# Binder design against a Streptomycetaceae GAF domain-containing protein

A tryptophan on a short helix offers its broad ring to a binder at this site on a GAF domain-containing protein from Streptomycetaceae. Around it lie hydrophobic side chains and loops carrying polar and charged residues.

Target sequence: MSAVPGERRPARREKGTVVEMTQPTAPAAPSTDPVVAELLQSVVDVARAIFGAQAGSIMLLDHQSFELVFQAVSGQGQEFLIGRRFPAGQGIAGWVAGSGEPMIVDDLRRSATFDHETAESTGYVPDALMAAPLVHDDRVLGVLEVLDPAPGPTRAGLPELELLALFARQAAVALRVAVDSSATVPAAEERDRAVRLLAEVQRLIGDRADW

Starting design, a 94-residue helical minibinder: MPPNLNVIVQEKYEEIVKGDPGRDDMRKLHKKIFRMLFKVYDNIDLSKEEKKKKFDEVEKYLEKEAKKLKKKFDKKVVEAFLKLLKMRIKALKE

Structure prediction before any mutation:
């Protein structure tokens, strides 16, 4: 089960794409709790809408294998990425995970860090990206990326990268709380608060996204 | 070098500086060093040899700033922080 359209597949050799890029031995269905999966999907959809981006993704860090795993994606034809894995030290996402700092790359064609090979395997090669870490308690849980965001110096009065980083931090709190679903009432209240905050931010940005 | 070194280093860094009064200063320096490293690494116009030279310059800057921190904060914590960032820089040269 290939993640890439036939004519856009990586070179099909005896040691094909599966062996040389990552360890996808079979199509990986997410083993994530359905509630967590729904939360992550909502976050990436909202982020894509906020920034007018062509695509967006959330990758979670697997601390056992030190891989980033696509857990949610937004944008045309990107659903096949869910469950794909790659080493957490590679690409722009890897630098974000390794630094705990957000990054923007305006011209990916001139980036030595961007994983061009993986992007080409998806059938979509972006020109620009913004990425921010999902950080909670000084730990990186994952990375939120938006690809080819619409031009704009600020949204809701904030520089774009700062807004993405703020959104990612709030999403990290919500994710942490959702994973601890067996927690007390305070944990449930925190999750509800985070969801309301995300919705409020979306309404605020939606009025300005027509620019 | 393990391909996940950046993430392993980041997690160990946070453990090393946790609770130390110099944590904010070390975080500030860590952020600056990492931005400098990324700017060098990401530049397609630099040869591998030119990148190595620039990484050496970043390492020397790190050592200079760490020396200042050792005067103000726990020398063992700052030294552990310094060693960890040097590992990261060495991996980038390879």
């Amino acid at each position: 089960m290939s993640a890439v359209p036939g004519e856009r597949r990586p070179a099909r050799r005896e040691k094909g794409t599966v062996v040389e890029m990552t360890q996808p031995t079979a199509p990986a269905a997410p083993s994530t709790d359905p509630v967590v999966a729904e939360l992550l999907q909502s976050v990436v959809d909202v982020a894509r809408a906020i920034f007018g981006a062509q695509a967006g993704s959330i990758m979670l860090l697997d601390h056992q294998s030190f891989e980033l795993v696509f857990q949610a994606v937004s944008g045309q034809g990107q659903e096949f990425l869910i469950g794909r894995r790659f080493p957490a030290g590679q690409g722009i996402a890897g630098w974000v995970a390794g630094s705990g700092e957000p990054m923007i790359v305006d011209d990916l064609r001139r980036s030595a860090t961007f994983d061009h090979e993986t992007a080409e395997s998806t059938g979509y090669v972006p020109d620009a990206l913004m990425a921010a870490p999902l950080v909670h308690d000084d730990r990186v849980l994952g990375v939120l990326e938006v690809l080819d965001p619409a031009p704009g110096p600020t949204r809701a009065g904030l520089p774009e990268l700062e807004l993405l980083a703020l959104f990612a931090r709030q999403a990290a709190v919500a994710l942490r709380v959702a994973v601890d679903s067996s927690a007390t009432v305070p944990a449930a209240e925190e999750r509800d608060r985070a969801v309301r905050l995300l919705a409020e931010v979306q309404r605020l940005i939606g009025d300005r996204a027509d620019w | 070098m393990p391909p996940n070194l950046n993430v392993i280093v980041q997690e160990k860094y946070e453990e090393i500086v946790k609770g130390d009064p110099g944590r904010d200063d070390m975080r500030k320096l860590h952020k600056k060093i990492f931005r400098m490293l990324f700017k060098v690494y990401d530049n397609i116009d630099l040869s591998k040899e030119e990148k190595k030279k620039k990484f050496d310059e970043v390492e020397k800057y790190l050592e200079k700033e760490a020396k200042k921190l050792k005067k103000k904060f726990d020398k063992k914590v700052v030294e552990a922080f310094l060693k960890l960032l040097k590992m990261r820089i060495k991996a980038l040269k390879e």

All structures and binding outcomes here are computational estimates, and none has been measured.

The binder's second helix places F34, L37, F38 and Y41 against target W95. Binder D42 hydrogen-bonds to the target's S111–T113 loop, while the first helix runs past target F66 and G98. In each trial, a script mutates the template, meaning the best design so far, and the variant is compared with it.

## 1. I8R + I44V

The I8R + I44V variant is predicted to bind about as well as the template, which is retained. R8 lies against target F66 as the isoleucine did, plausibly through the aliphatic part of its side chain. V44, one carbon shorter than before, still reaches target R110, S111 and A112.

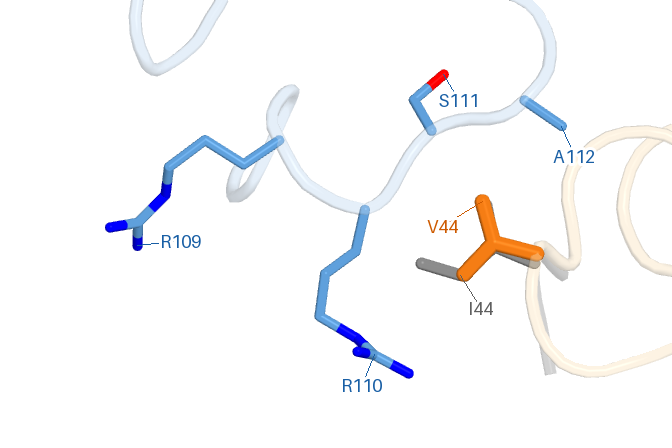
I44V beside target R110, S111 and A112, with the old side chain gray, the new one orange and target residues blue. Dashes in these pictures mark polar contacts in a single prediction; the text follows the consensus of the predictions, so the two can differ.

## 2. N4E + Q10S + F34L

The binder bearing N4E + Q10S + F34L is expected to underperform the template and is set aside. E4 still meets target F66, and S10 trades contact with target G98 and S99 for a hydrogen bond to the G98 backbone. L34 keeps target S99 but loses W95 and G98. The missing aromatic contact is a plausible cost, though it is not tested alone.

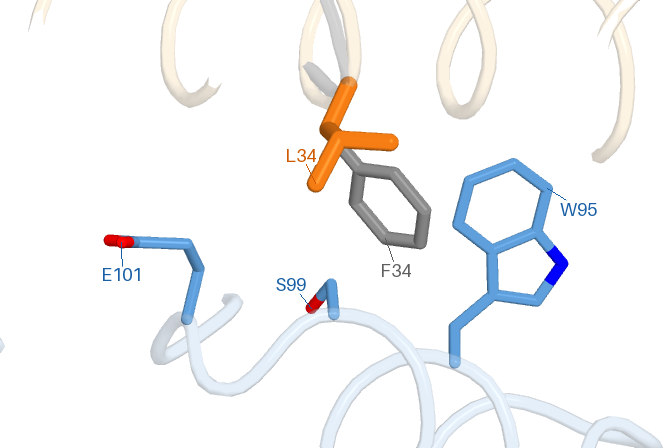
F34L near target W95, S99 and E101, with the old binder overlaid on the new pose.

## 3. N4W + Y41H

The predicted effect of N4W + Y41H is stronger binding, and this variant becomes the template. W4 keeps target F66 and also reaches L204. H41 stays against target W95 and T113 and adds a hydrogen bond to T113, suggesting that a compact polar ring suits this boundary between aromatic and polar surface. Binder N6 also gains a bond to the target A88 backbone. Either mutation could account for the improvement.

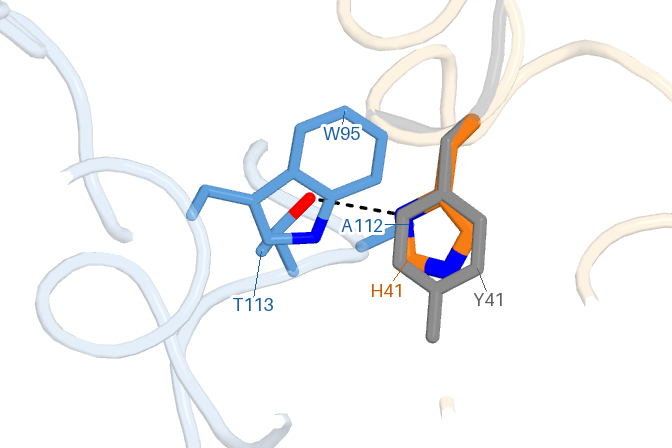
Y41H among target W95, A112 and T113, with the old binder overlaid on the new pose.

## 4. W4N + K12Y + H41Y

The W4N + K12Y + H41Y variant binds worse in the prediction and is dropped. Reverting positions 4 and 41 gives up the contact with target L204 and the hydrogen bond to T113. Y12 adds target L198 to the V201 contact that lysine made, apparently without compensating.

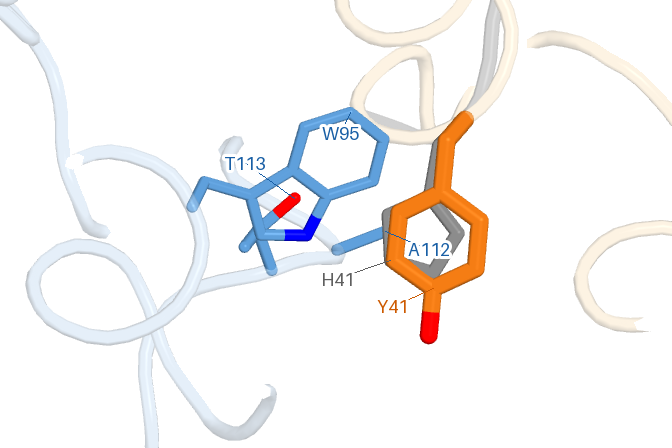
H41Y beside target W95, A112 and T113.

## 5. E14P + F34Y + H41T

The binder bearing E14P + F34Y + H41T is predicted to fall short of the template, which stands. P14 removes a like-charge pairing with target D138, but also the contact itself, and proline may distort the first helix. Y34 keeps target W95 and S99 and adds G98, while T41 keeps W95 but loses T113. The binder also changes position, making the costs hard to separate.

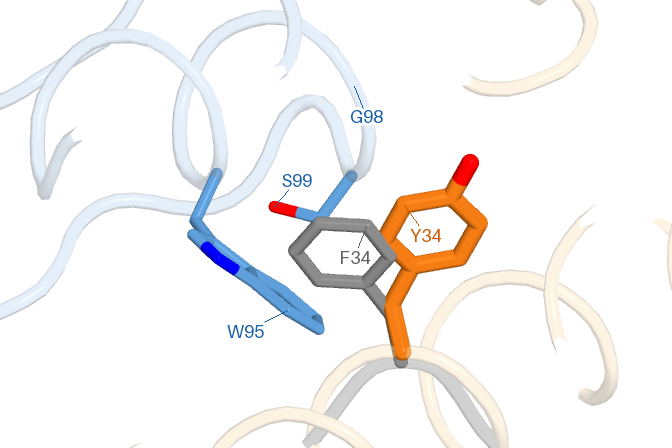
F34Y against target W95, G98 and S99, with the old binder overlaid on the new pose.

## 6. L37R + K90M

L37R + K90M is expected to weaken binding greatly, and neither mutation is kept. L37 rested against target W95, whereas R37 only grazes it, and the binder moves. M90 brushes target R208, where lysine had no lasting contact. Replacing a hydrophobic partner of the tryptophan with a charged one seems the likelier cause.

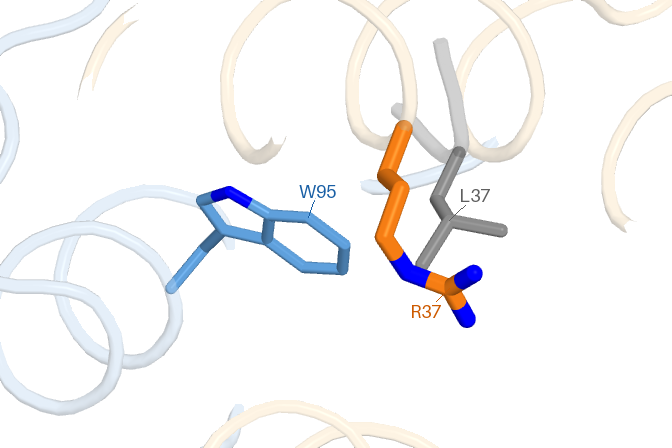
L37R next to target W95.

## 7. V7A + K31L + F34G

The V7A + K31L + F34G variant is predicted to bind far worse and is discarded. A7 loses target L61 and F66. L31 touches target G100 and E101 but cannot form the lysine's salt bridge to E101. G34 leaves target W95 almost untouched and may destabilize the binder's second helix. Any of these losses could contribute, and the binder settles differently.

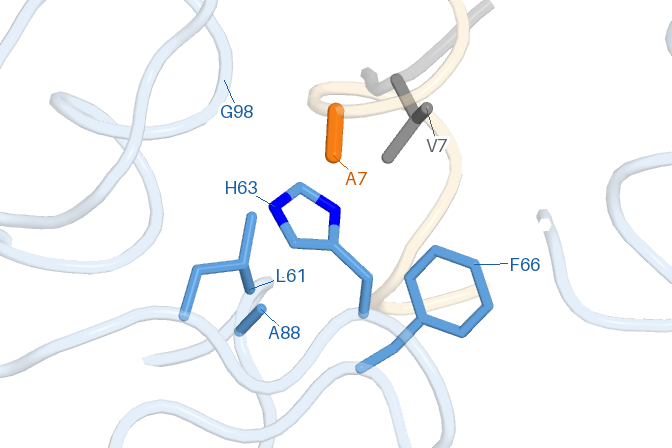
V7A near target L61, H63, F66 and A88.

## 8. F38Q + D42H

The binder bearing F38Q + D42H is computed to lag far behind the template, which is unchanged. No reliable complex emerges, so only the old contacts offer clues. F38 sat among target I92, W95, M103, V105 and T113, a largely hydrophobic patch that should suit glutamine poorly. D42 hydrogen-bonded to the target S111 and T113 side chains and the loop's backbone, an arrangement histidine is unlikely to reproduce.

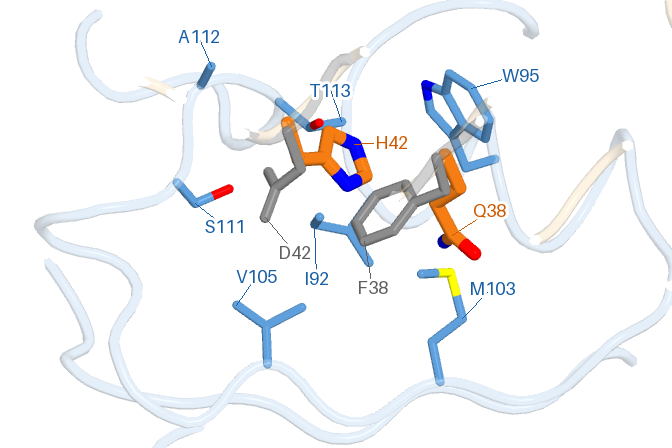
F38Q and D42H near target I92, W95, M103 and S111–T113, with the variant overlaid on the earlier pose.

## 9. V7L + E14D + F38M

The expected effect of V7L + E14D + F38M is much weaker binding, so the template stays. The variant cannot be placed with confidence. Leucine adds bulk where V7 met target L61 and F66, and aspartate shortens the side chain facing target D138 while keeping its charge. M38 is hydrophobic but has no flat ring, so shape may matter beside target W95, although the other mutations cloud that inference.

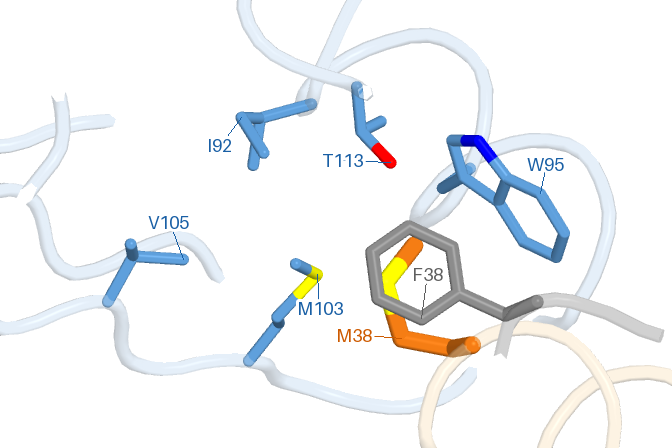
F38M among target I92, W95, M103, V105 and T113.

## 10. Q10R + R23D

The Q10R + R23D variant is predicted to bind better and takes over as the template. Q10 only skimmed the target around G98 and D138, whereas the longer R10 donates a hydrogen bond to the target S99 backbone. Binder position 23 has no stable target contact before or after. The contacts therefore point to R10, though an indirect effect of D23 remains possible.

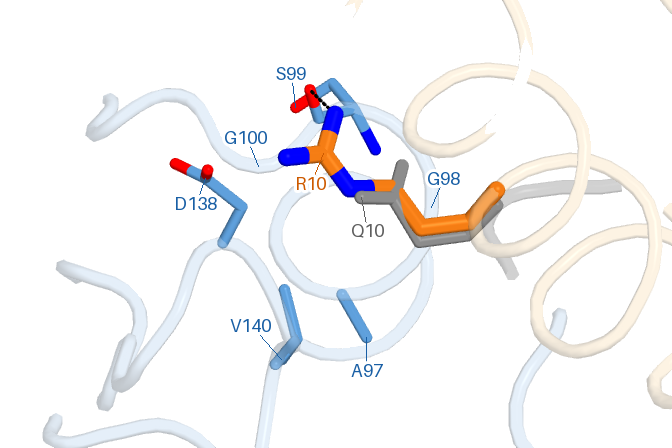
Q10R near target A97–G100, D138 and V140.

## 11. N6P + V7G + D23Y

The binder bearing N6P + V7G + D23Y is predicted to outperform the template by a wide margin and replaces it. P6 gives up asparagine's hydrogen bonds to the backbone of target A88 and G94 and rests against G89. G7 loses the valine's contacts with target L61, H63 and F66, only brushing F66 and A88. Y23 has no persistent target contact.

The gains appear farther along the helix. Binder R10 now bonds to the target G98 backbone, and binder E14 meets target R139 and bonds to the V140 backbone. Less bulk at position 7 may let the helix seat better, but no mutation is isolated.

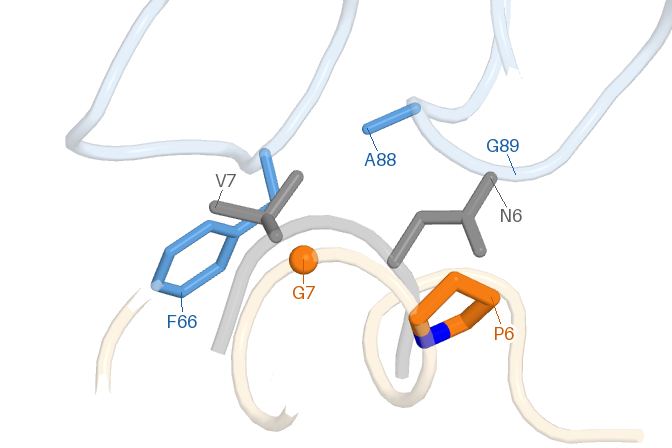
N6P and V7G near target F66, A88 and G89, with the old binder overlaid on the new pose.

## 12. R10L + H30Q + R88H

R10L + H30Q + R88H is expected to make binding much weaker and is not adopted. R10 hydrogen-bonded to the backbone of target G98, S99 and D138. Leucine's side chain has no donors and loses its hold on the target. Q30 only skims target S99, which histidine lay against, and H88 loses a marginal contact with target G89 and W95. The binder is displaced, plausibly through loss of the arginine's bonds.

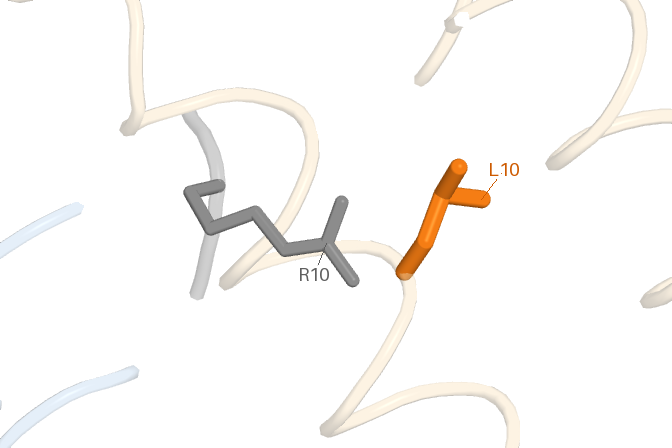
R10L, with the old binder overlaid on the new pose and no target residue near enough to draw.

## 13. G7A + I8W

The G7A + I8W variant binds far worse by prediction, and the template is kept. The complex is too uncertain to read new contacts. Alanine adds a methyl group near target F66 and A88, and tryptophan greatly enlarges the side chain that lay against F66. Crowding of the first helix is a possible explanation.

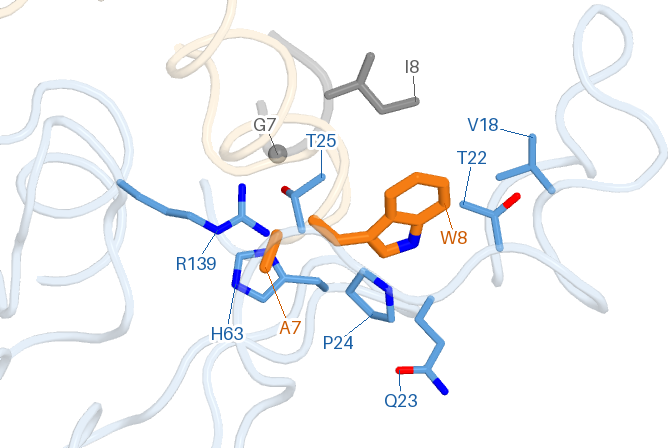
G7A and I8W near target Q23, P24, H63 and R139, with the variant overlaid on the earlier pose.

## 14. G19N + D42H

The binder bearing G19N + D42H is expected to perform far below the template and is passed over. No dependable pose is found. G19 bonded through its backbone to target D138, and asparagine may alter that binder loop. H42 again removes the carboxylate that held the target's S111–T113 loop. Both trials containing D42H fare badly, which casts suspicion on it.

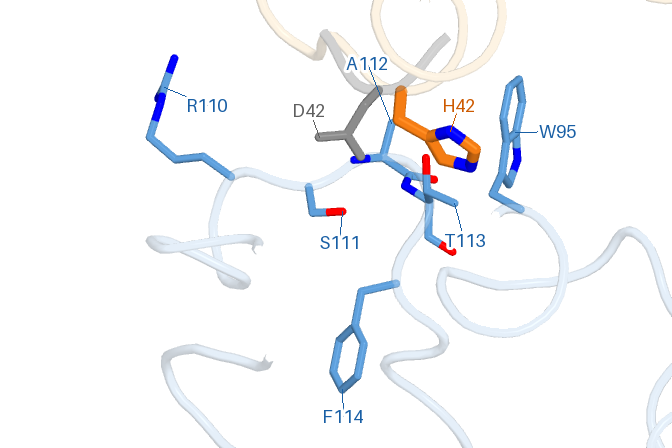
D42H beside target W95 and R110–F114, with the variant overlaid on the earlier pose.

## 15. G19Y + L37M + F38I

The predicted effect of G19Y + L37M + F38I is a large loss of binding, leaving the template in place. The variant's position is unresolved. Y19 may disturb the backbone bond to target D138, while M37 and I38 reshape the surface facing target W95. Both remain hydrophobic, again hinting that hydrophobicity alone is insufficient, though Y19 could be responsible.

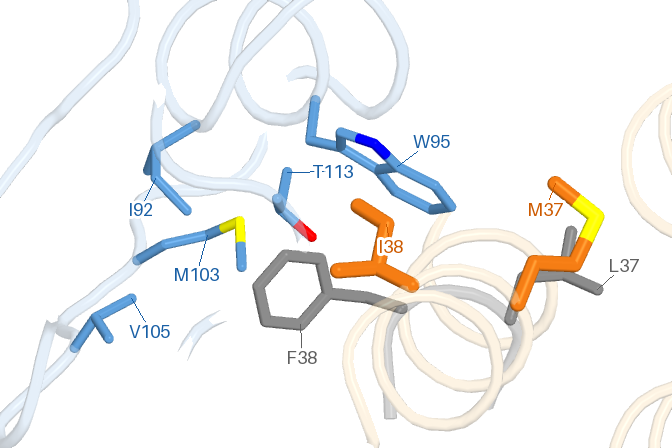
L37M and F38I near target I92, W95 and M103, with the variant overlaid on the earlier pose.

## 16. F38E + L92F

The F38E + L92F variant is computed to bind much less well and is rejected. It yields no trustworthy complex. E38 would put a charge into the hydrophobic patch at target I92, W95 and M103, which is usually costly. Binder L92 reached target W95 from the fourth helix, and a larger ring there may crowd the interface.

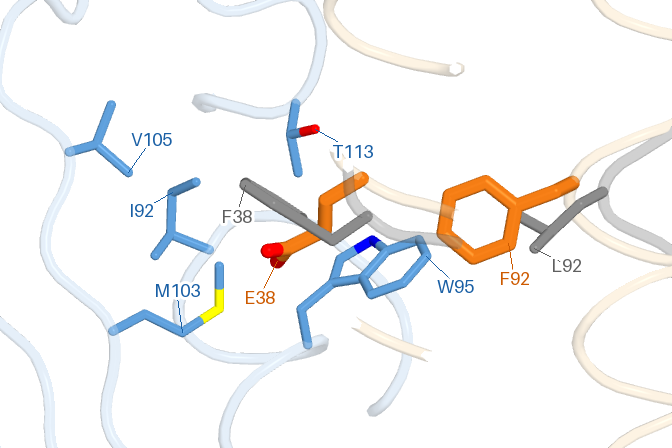
F38E and L92F near target I92, W95 and M103, with the variant overlaid on the earlier pose.

## 17. R27H + D42F

The binder bearing R27H + D42F is predicted to trail the template badly and is not carried forward. Its placement is uncertain. The shorter, mostly neutral H27 is unlikely to preserve the salt bridge to target D138, and the F42 side chain cannot hydrogen-bond to target S111 or T113. Polar anchoring is probably lost at both ends of the second helix.

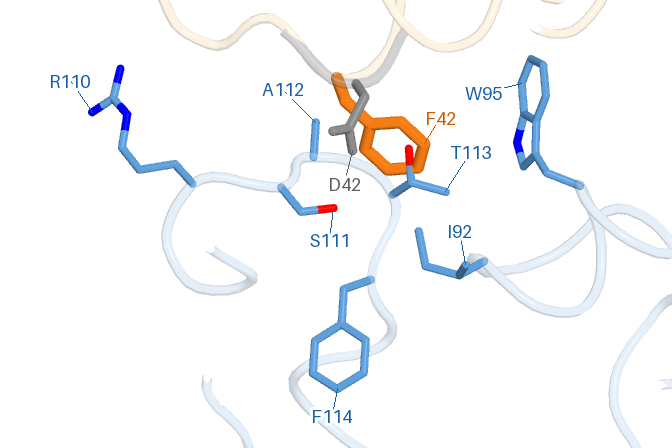
D42F near target W95 and R110–F114, with the variant overlaid on the earlier pose.

## 18. G7N + K31A

G7N + K31A is expected to weaken binding sharply, so the template holds. N7 just brushes target H63, and A31 still touches target E101 but forms no salt bridge. The binder moves, taking its P3, P6 and I8 away from target P87, G89 and F66. Added bulk at position 7 and the lost charge pair are both plausible causes.

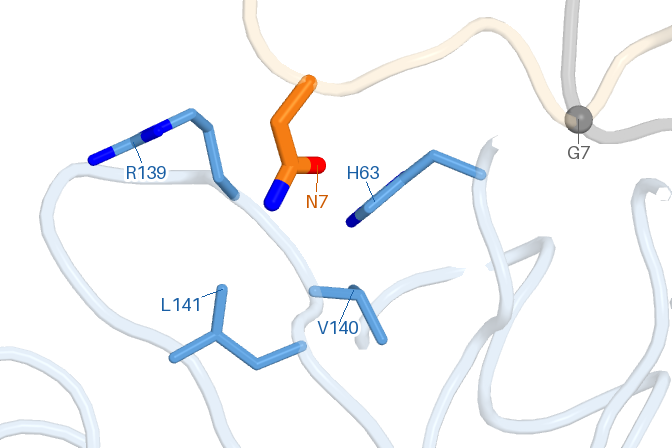
G7N near target H63 and R139–L141, with the old binder overlaid on the new pose.

## The resulting design

The best design comes from trial 11 and differs from the start by N4W + N6P + V7G + Q10R + R23Y + Y41H. It is predicted to bind far better than the starting design, with a confidently modelled interface.

Final sequence: MPPWLPGIVREKYEEIVKGDPGYDDMRKLHKKIFRMLFKVHDNIDLSKEEKKKKFDEVEKYLEKEAKKLKKKFDKKVVEAFLKLLKMRIKALKE

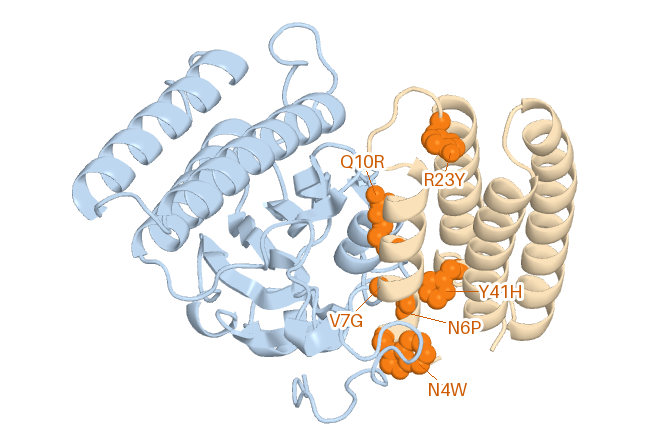
The whole final complex, with the target pale blue, the binder pale orange and side chains that differ from the start as orange spheres.

## What this target wants

Because the mutations come in groups, each positional preference is an inference. The predictions favor a close hydrophobic fit around target W95, supplied by binder F34, L37, F38 and L92. Phenylalanine looks especially well suited to position 38, where it also meets target I92 and M103. A compact polar ring, histidine, is favored at binder position 41, beside target T113.

Around that core, the models favor polar anchors. Binder D42 holds the target's S111–T113 loop, and binder R10 donates hydrogen bonds to the backbone of target G98, S99 and D138. Binder R27, K31 and D45 form salt bridges with target D138, E101 and R110, respectively. On the binder's first helix, the favored combination has proline at 6 and glycine at 7, with E14 against target D138–V140 and G19 in the following loop. The contacts do not explain what binder W4 or Y23 contributes to the final design.

The predictions argue against replacing binder F38, D42 or G19, enlarging G7, and removing the positive charges at positions 10, 27 and 31. They also disfavor small or charged side chains in place of the hydrophobic ones that cover target W95.